Researcher: How does a binder cover an exposed hydrophobic patch while satisfying the acidic and basic groups around it? That is the problem at this site on RelE, an addiction module toxin from Streptomyces.

The target sequence is: MKGMVELYAVEAEPEVVSWMTGLIDRHHAHVDFAVGMLAEQVETLRGPYCKHLGGKTWELRFNLGTQAHRVSYWVAPGKRIVLLTHFRKTKMNEKAEVARAIAAQAACEARHAGEATHEYSRATKKGE

The starting nanobody, numbered sequentially along its chain, is: EVQLVESGGGLVKPGGSLRLSCAASGRSLSGYIMAWFRQAPGKEREFVSAIFGERLTLYADSVKGRFTISRDNAKNSLYLQMNSLRAEDTAVYYCAASRRREIGFEDEGYDYWGQGTLVTVSS

This is the structural model for those sequences.
């Protein structure tokens, strides 16, 4: 079938889940919107909102208020997006965070054929 | 060059409805986040709603349940259906589009702006 819209399943490592549960409602909604864009368009939109970090590791880029935030991810077999790490960008922490994200992807892939410990859940489909 | 032109503003009584339109020209904006912002006199411009693609939407808490954002890709247009209007909805409403590489919901994240359309909610 051609033209069928197919959403990727979104899974998240515990770090990302823990970070999200600490967000105020407005910021949680913003993250859901950003993840929804990725889930809906990952195959066709290599677009302005994500960056390749190296190997299989990518980074979703967004702001919460005036602060830049980053969530690393990879596209795992079975049409899954696994969210790996999170950090708030500062001038001094990006290199270490990129290295950490790449290591997290490798560990995720080795551990469970790329499964995270939690599904992000269908909450990313807020536009029902 | 992208140009955004809003229309549909006017005077309406509390509890009433208006539909705002934003016509885009210069290029298709289907790959862009589009949004509505508003600015009441003496206040900072504030986020109202955003849409990506055809179905992914986001609303400010103050308008959720009352306002509906939509878009028509064939007409390269963005819409805001405003129901159950209140006096605090009185503002100039702006259409905006982002081409930045970071997803943002503050006005800094948007590169293209319309001139605005005035909505007045008054008895």
């Amino acid at each position: 079938m051609k033209g069928m819209v197919e959403l990727y399943a979104v899974e998240a490592e515990p770090e990302v889940v823990s970070w999200m549960t600490g967000l105020i409602d407005r910021h949680h909604a913003h993250v859901d919107f950003a993840v929804g864009m990725l889930a809906e368009q990952v195959e066709t939109l290599r677009g302005p909102y994500c960056k390749h970090l190296g190997g299989k590791t990518w980074e979703l880029r967004f702001n919460l208020g005036t602060q830049a935030h980053r969530v690393s991810y990879w596209v795992a077999p079975g049409k899954r997006i696994v969210l790996l790490t999170h950090f708030r960008k500062t001038k001094m922490n990006e290199k270490a965070e990129v290295a950490r994200a790449i290591a997290a992807q490798a560990a995720c892939e080795a551990r469970h054929a790329g499964e995270a410990t939690h599904e992000y859940s269908r909450a990313t489909k807020k536009g029902e | 060059e992208v140009q955004l032109v809003e229309s549909g503003g006017g005077l309406v009584k509390p509890g009433g409805s208006l539909r705002l339109s934003c016509a885009a020209s210069g290029r298709s904006l289907s790959g862009y986040i589009m949004a509505w912002f508003r600015q009441a006199p003496g206040k900072e411009r504030e986020f109202v709603s955003a849409i990506f693609g055809e179905r992914l939407t986001l609303y400010a808490d103050s308008v959720k349940g009352r306002f509906t954002i939509s878009r028509d890709n064939a007409k390269n247009s963005l819409y805001l259906q405003m129901n159950s209007l209140r006096a605090e909805d009185t503002a100039v409403y702006y259409c905006a589009a982002s081409r930045r590489r970071e997803i943002g919901f503050e006005d800094e994240g948007y590169d293209y702006w319309g001139q605005g359309t005035l909505v007045t909610v008054s008895s």

Modeller: A target helix presents Phe33 and Met37, with Glu40 nearby and Arg61 and Arg70 on strands. All structures and binding effects here come from computation, not measurement.

Researcher: The starting design is our baseline. Binder Phe52 lies against target Phe33, Met37 and Gln41, and binder Phe105 against target His30 and Phe33. Does F52L with F105I reduce affinity?

Modeller: Yes, predicted affinity falls sharply. No reliable pose emerges, so new contacts are unknown. Reshaping two neighbours of target Phe33 may spoil the fit.

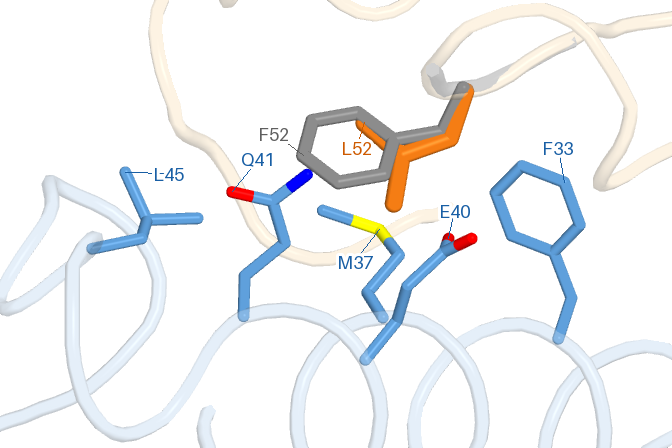
F52L is overlaid on the baseline pose, old side chain gray and new orange, with target residues including Phe33, Met37 and Gln41 in blue. Throughout, dashed lines are the polar contacts of just the one model drawn; a bond that most other predictions lack is treated as absent in the text.

Researcher: R55L and E102S replace residues that form salt bridges, the first with target Glu40, the second with target Arg61 and Arg70. Is this candidate stronger or weaker?

Modeller: Much weaker in the prediction, with no dependable placement. Lost charge pairing is a plausible cause.

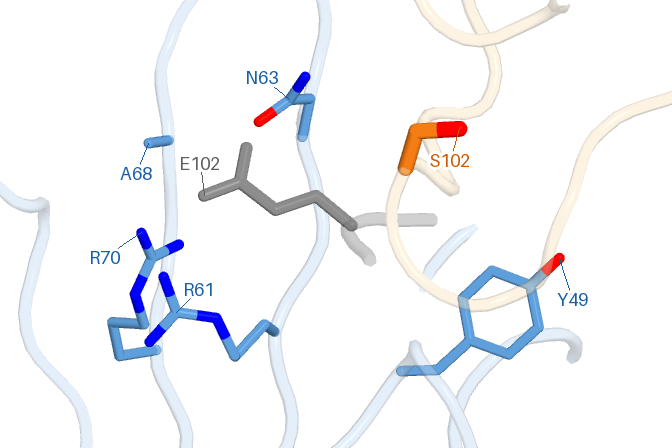
E102S is overlaid on the baseline pose near target Arg61 and Arg70.

Researcher: Binder Leu56 touches target Phe33, Gly36 and Met37. Binder Ile103 nestles among target Ala34, Met37, Tyr49 and Phe62. Can you tell me whether L56G with I103V damages the interface?

Modeller: Yes, predicted binding suffers badly, and the pose is uncertain. Both side chains shrink, probably leaving hydrophobic surface uncovered.

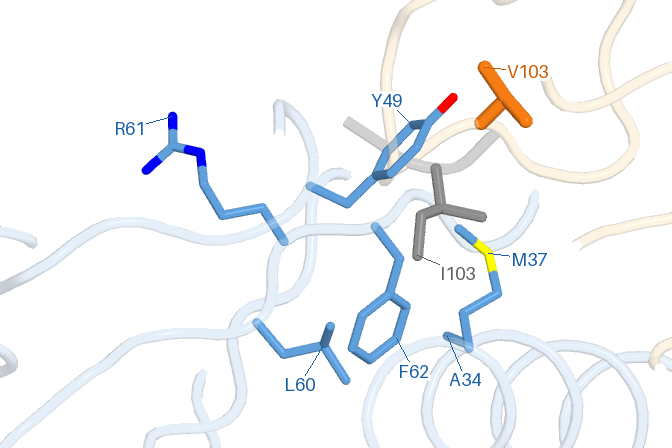
I103V is overlaid on the baseline pose near target Ala34, Met37, Tyr49 and Phe62.

Researcher: Binder Ile33, in CDR1, contacts target Phe33, Met37 and Tyr49, sharing the first two with binder Phe52. Does I33F with F52H lower affinity?

Modeller: Yes, the computed drop is large. Without a trustworthy pose, I can only suggest crowding by phenylalanine or a poor fit for the more polar histidine.

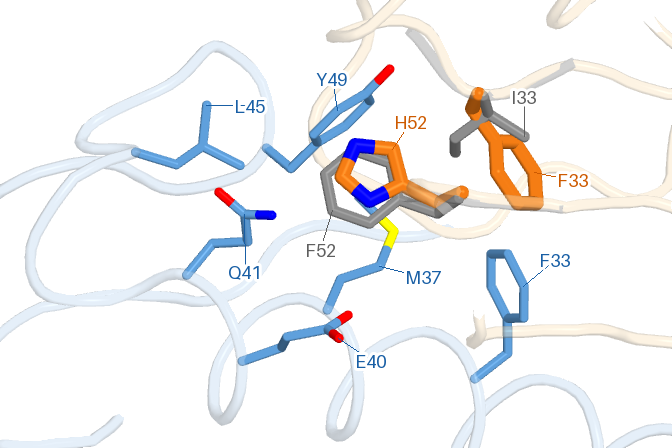
F52H and I33F are overlaid on the baseline pose near target Phe33, Met37 and Tyr49.

Researcher: I51D and R99L change residues that graze target Phe33 and Pro48 respectively, while F105L replaces the ring against target His30 and Phe33. Stronger or weaker?

Modeller: Far weaker, as modelled, with unresolved contacts. Leucine may cover less than the ring, or aspartate may unsettle the nanobody's fold.

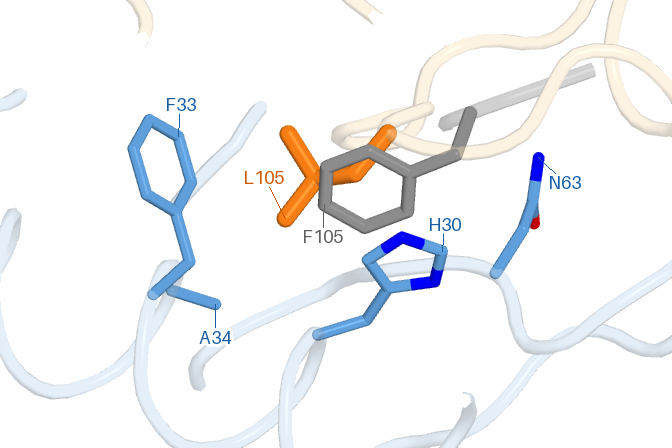
F105L is shown with target His30 and Phe33.

Researcher: I33S, E102W and E106Y alter the binder's contact with the hydrophobic patch, its bridges to the target arginines and its contact with target Gly65. Is the interface harmed?

Modeller: Yes, binding is expected to suffer greatly. No clear pose results, but lost packing and lost charge could both contribute.

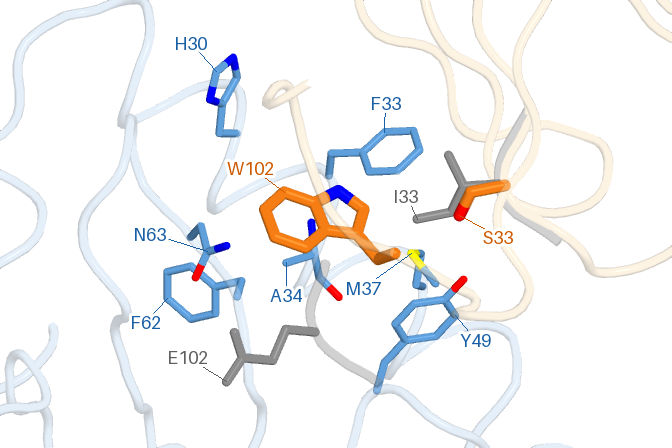
E102W and I33S are overlaid on the baseline pose near target Phe33, Met37, Tyr49 and Phe62.

Researcher: R55V with E102M replaces the partners of target Glu40, Arg61 and Arg70. Does that reduce affinity?

Modeller: Yes, predicted affinity falls, though less drastically than with R55L and E102S. The placement is doubtful. Methionine might keep some packing against target Arg61, but cannot pair with its charge.

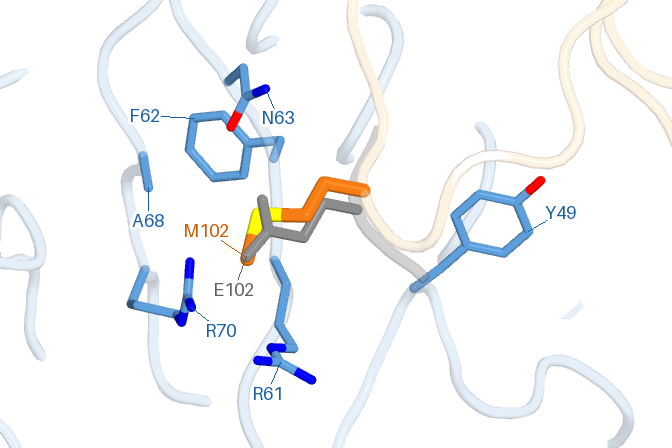
E102M is shown with target Arg61 and Arg70.

Researcher: Binder Ile51 only brushes target Phe33, whereas binder Phe105 rests on it and on target His30. Is I51R with F105A stronger or weaker than the baseline?

Modeller: Much weaker by computation, with no settled pose. Alanine probably leaves a gap, although the added arginine could also be responsible.

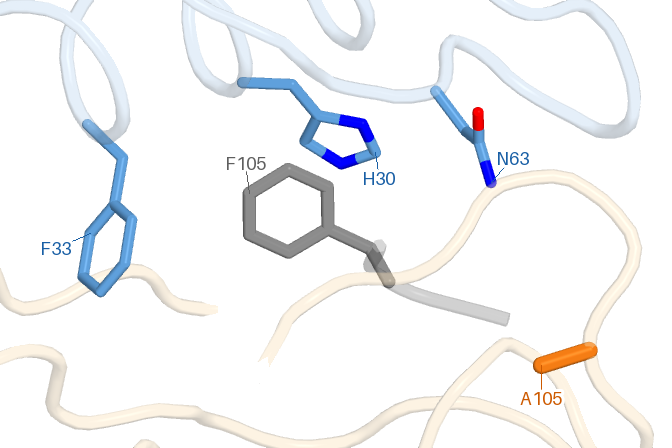
F105A is overlaid on the baseline pose near target His30 and Phe33.

Researcher: I33P, F52L and R55V change two residues covering target Phe33 and Met37, plus the bridge to target Glu40. Would you say they damage the interface?

Modeller: Yes, modelled binding deteriorates severely, and the contacts cannot be assigned. Proline may distort CDR1, compounding the changes in packing and charge.

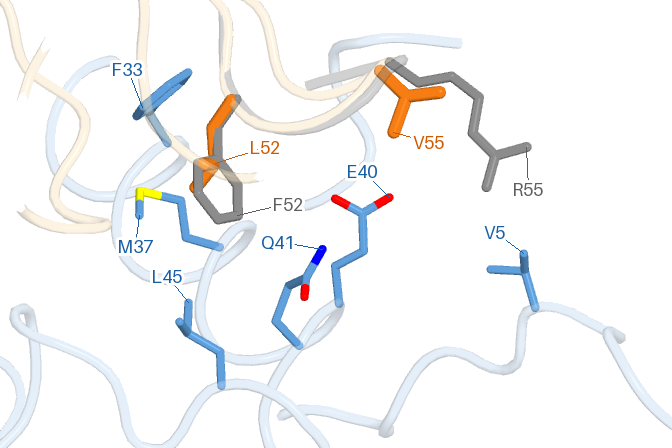
F52L and R55V are overlaid on the baseline pose near target Phe33, Met37 and Glu40.

Researcher: Binder Phe52 reaches target Gln41, and binder Arg101, in CDR3, leans on target Pro48. Does F52Y with R101D reduce affinity?

Modeller: No, predicted affinity rises greatly, and this candidate becomes the baseline. Binder Tyr52 keeps the ring's packing and adds a hydrogen bond to target Gln41. Binder Asp101 only skims target Pro48, Tyr49 and Arg61, but reversing its charge may relieve repulsion from that arginine. Either substitution could account for the gain.

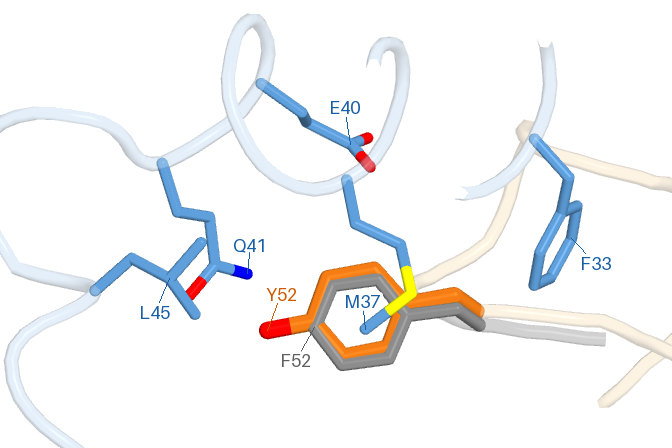
F52Y is shown with target Phe33, Met37 and Gln41.

Researcher: Binder Ala50 hardly reaches target Phe33. Binder Ile103, besides its hydrophobic packing, makes backbone-to-backbone hydrogen bonds with target Arg61 and Asn63. Is A50L with I103P stronger or weaker?

Modeller: Far weaker in the prediction, without a credible pose. Proline has no amide hydrogen and probably disrupts the backbone pairing, while leucine may crowd target Phe33.

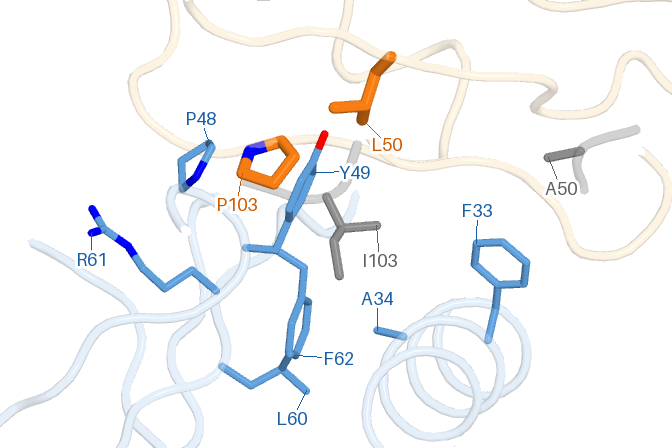
I103P and A50L are shown with target Phe33, Tyr49, Arg61 and Phe62.

Researcher: Y52L replaces the tyrosine bonded to target Gln41, and D101L the aspartate near target Arg61. Does the pair hurt the interface?

Modeller: Yes, computed binding suffers heavily, and the geometry is unclear. Branched leucine may fit binder position 52 poorly, or the negative charge at binder position 101 may be missed.

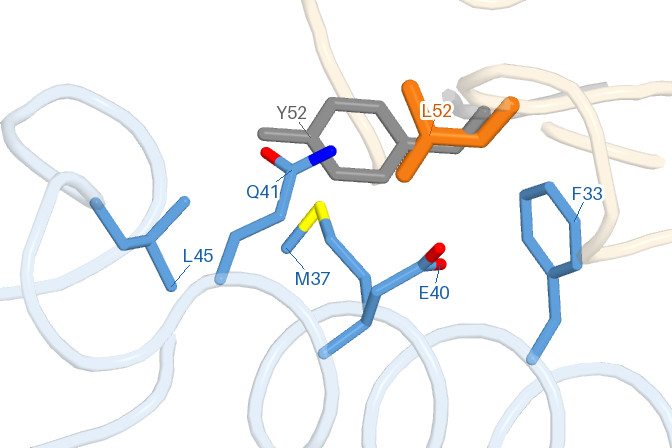
Y52L is shown with target Phe33, Met37 and Gln41.

Researcher: Binder Gly31 and Asp101 lightly touch target Tyr49. In this baseline, binder Glu106 contacts target Gly65 and forms a salt bridge with target Arg26. Do G31N, D101G and E106K lower affinity?

Modeller: Yes, a steep fall is predicted, with no convincing pose. Removing two acids and adding a lysine probably sits badly with the target's arginines.

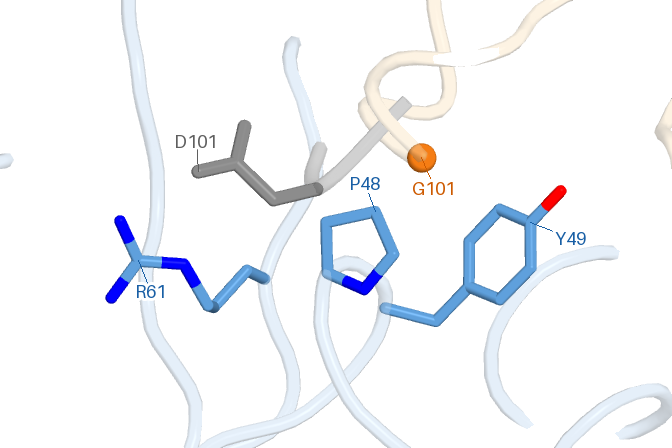
D101G is shown with target Pro48, Tyr49 and Arg61.

Researcher: Binder Tyr52 and Leu56 cover target Phe33 and Met37, with the tyrosine bonded to target Gln41. Binder Ser98 makes a backbone hydrogen bond to target Tyr49. Is Y52A with L56T and S98N stronger or weaker?

Modeller: Stronger, as modelled, so all three enter the baseline. Binder Ala52 loses target Gln41 but still touches target Phe33 and Met37. Binder Thr56 keeps leucine's packing partners and adds hydrogen bonds to target Glu40 and the backbone of target Gly36. Binder Asn98 retains the bond to target Tyr49 and also packs against it.

Elsewhere, binder Tyr32 meets target Pro48, binder Ala50 meets target Phe33, and the backbone of binder Ile33 bonds to target Tyr49. Smaller CDR2 side chains may let the nanobody settle closer, though no single substitution can take the credit.

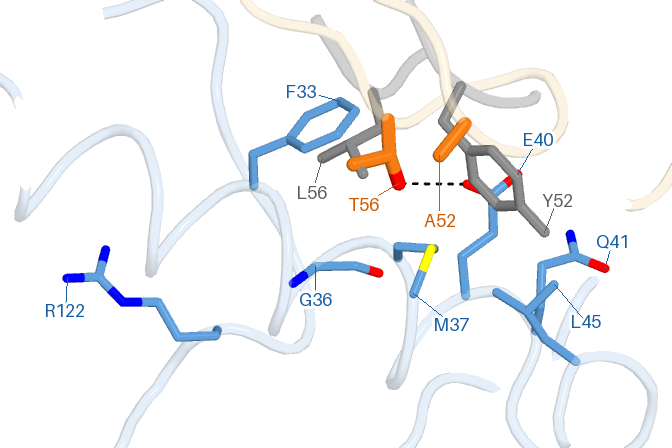
L56T and Y52A are shown with target Phe33, Gly36, Met37 and Glu40.

Researcher: Binder Thr56 has those hydrogen bonds, while binder Glu102 now rests on target Arg61 and pairs with target Arg70. Can you tell me whether T56V with E102I damages the interface?

Modeller: Yes, predicted binding suffers greatly. Binder Val56 still packs against the helix but makes no hydrogen bonds. Binder Ile102 touches target Arg61, Phe62 and Asn63 without a salt bridge. The backbones of binder Glu54 and Arg55 also release target Glu40, and binder Tyr32 leaves target Pro48. Packing alone apparently cannot replace those polar interactions.

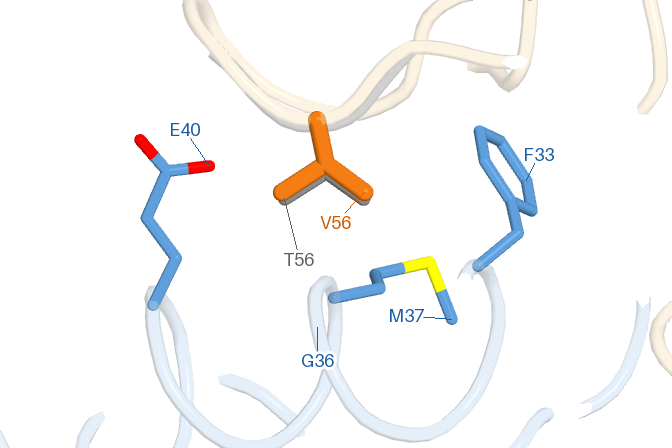
T56V is shown with target Phe33, Gly36, Met37 and Glu40.

Researcher: Which candidate is best overall?

Modeller: The one carrying F52A, L56T, S98N and R101D relative to the start, which it far exceeds in predicted binding. Its modelled interface is a confident one.

Its sequence is: EVQLVESGGGLVKPGGSLRLSCAASGRSLSGYIMAWFRQAPGKEREFVSAIAGERTTLYADSVKGRFTISRDNAKNSLYLQMNSLRAEDTAVYYCAANRRDEIGFEDEGYDYWGQGTLVTVSS

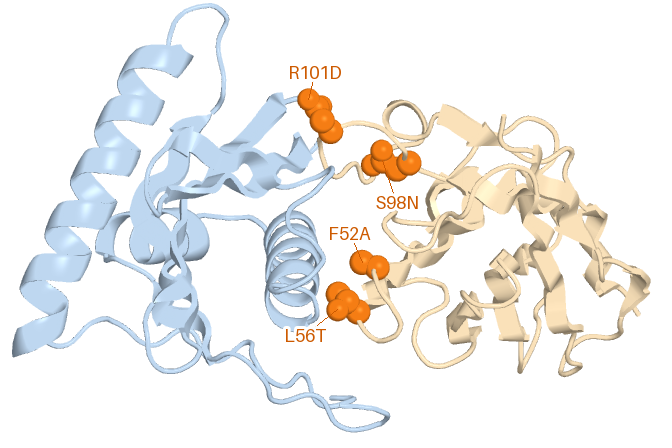
The final complex is shown with the target pale blue, the binder pale orange and side chains that differ from the start as orange spheres.

Researcher: What does this target want from a binder?

Modeller: The predictions favor a hydrophobic centre, with binder Ile33, Leu58, Ile103 and Phe105 around target Phe33, and the backbone of binder Ile103 paired with target Arg61 and Asn63. They favor acids in CDR3: in the best candidate, binder Asp101, Glu102 and Glu106 pair with target Arg61, Arg70 and Arg26 respectively. They also favor compact binder Ala52 alongside Thr56, whose hydroxyl suits target Gly36 and Glu40, with binder Asn98 against target Tyr49. Tyrosine also serves at binder position 52 alongside Leu56.

Because substitutions always come in groups, individual preferences remain inferences. Still, the predictions argue against removing the CDR3 acids, shrinking binder Ile103 or Phe105, placing leucine or histidine at binder position 52, or putting proline at binder positions 33 and 103, where the backbone bonds to the target.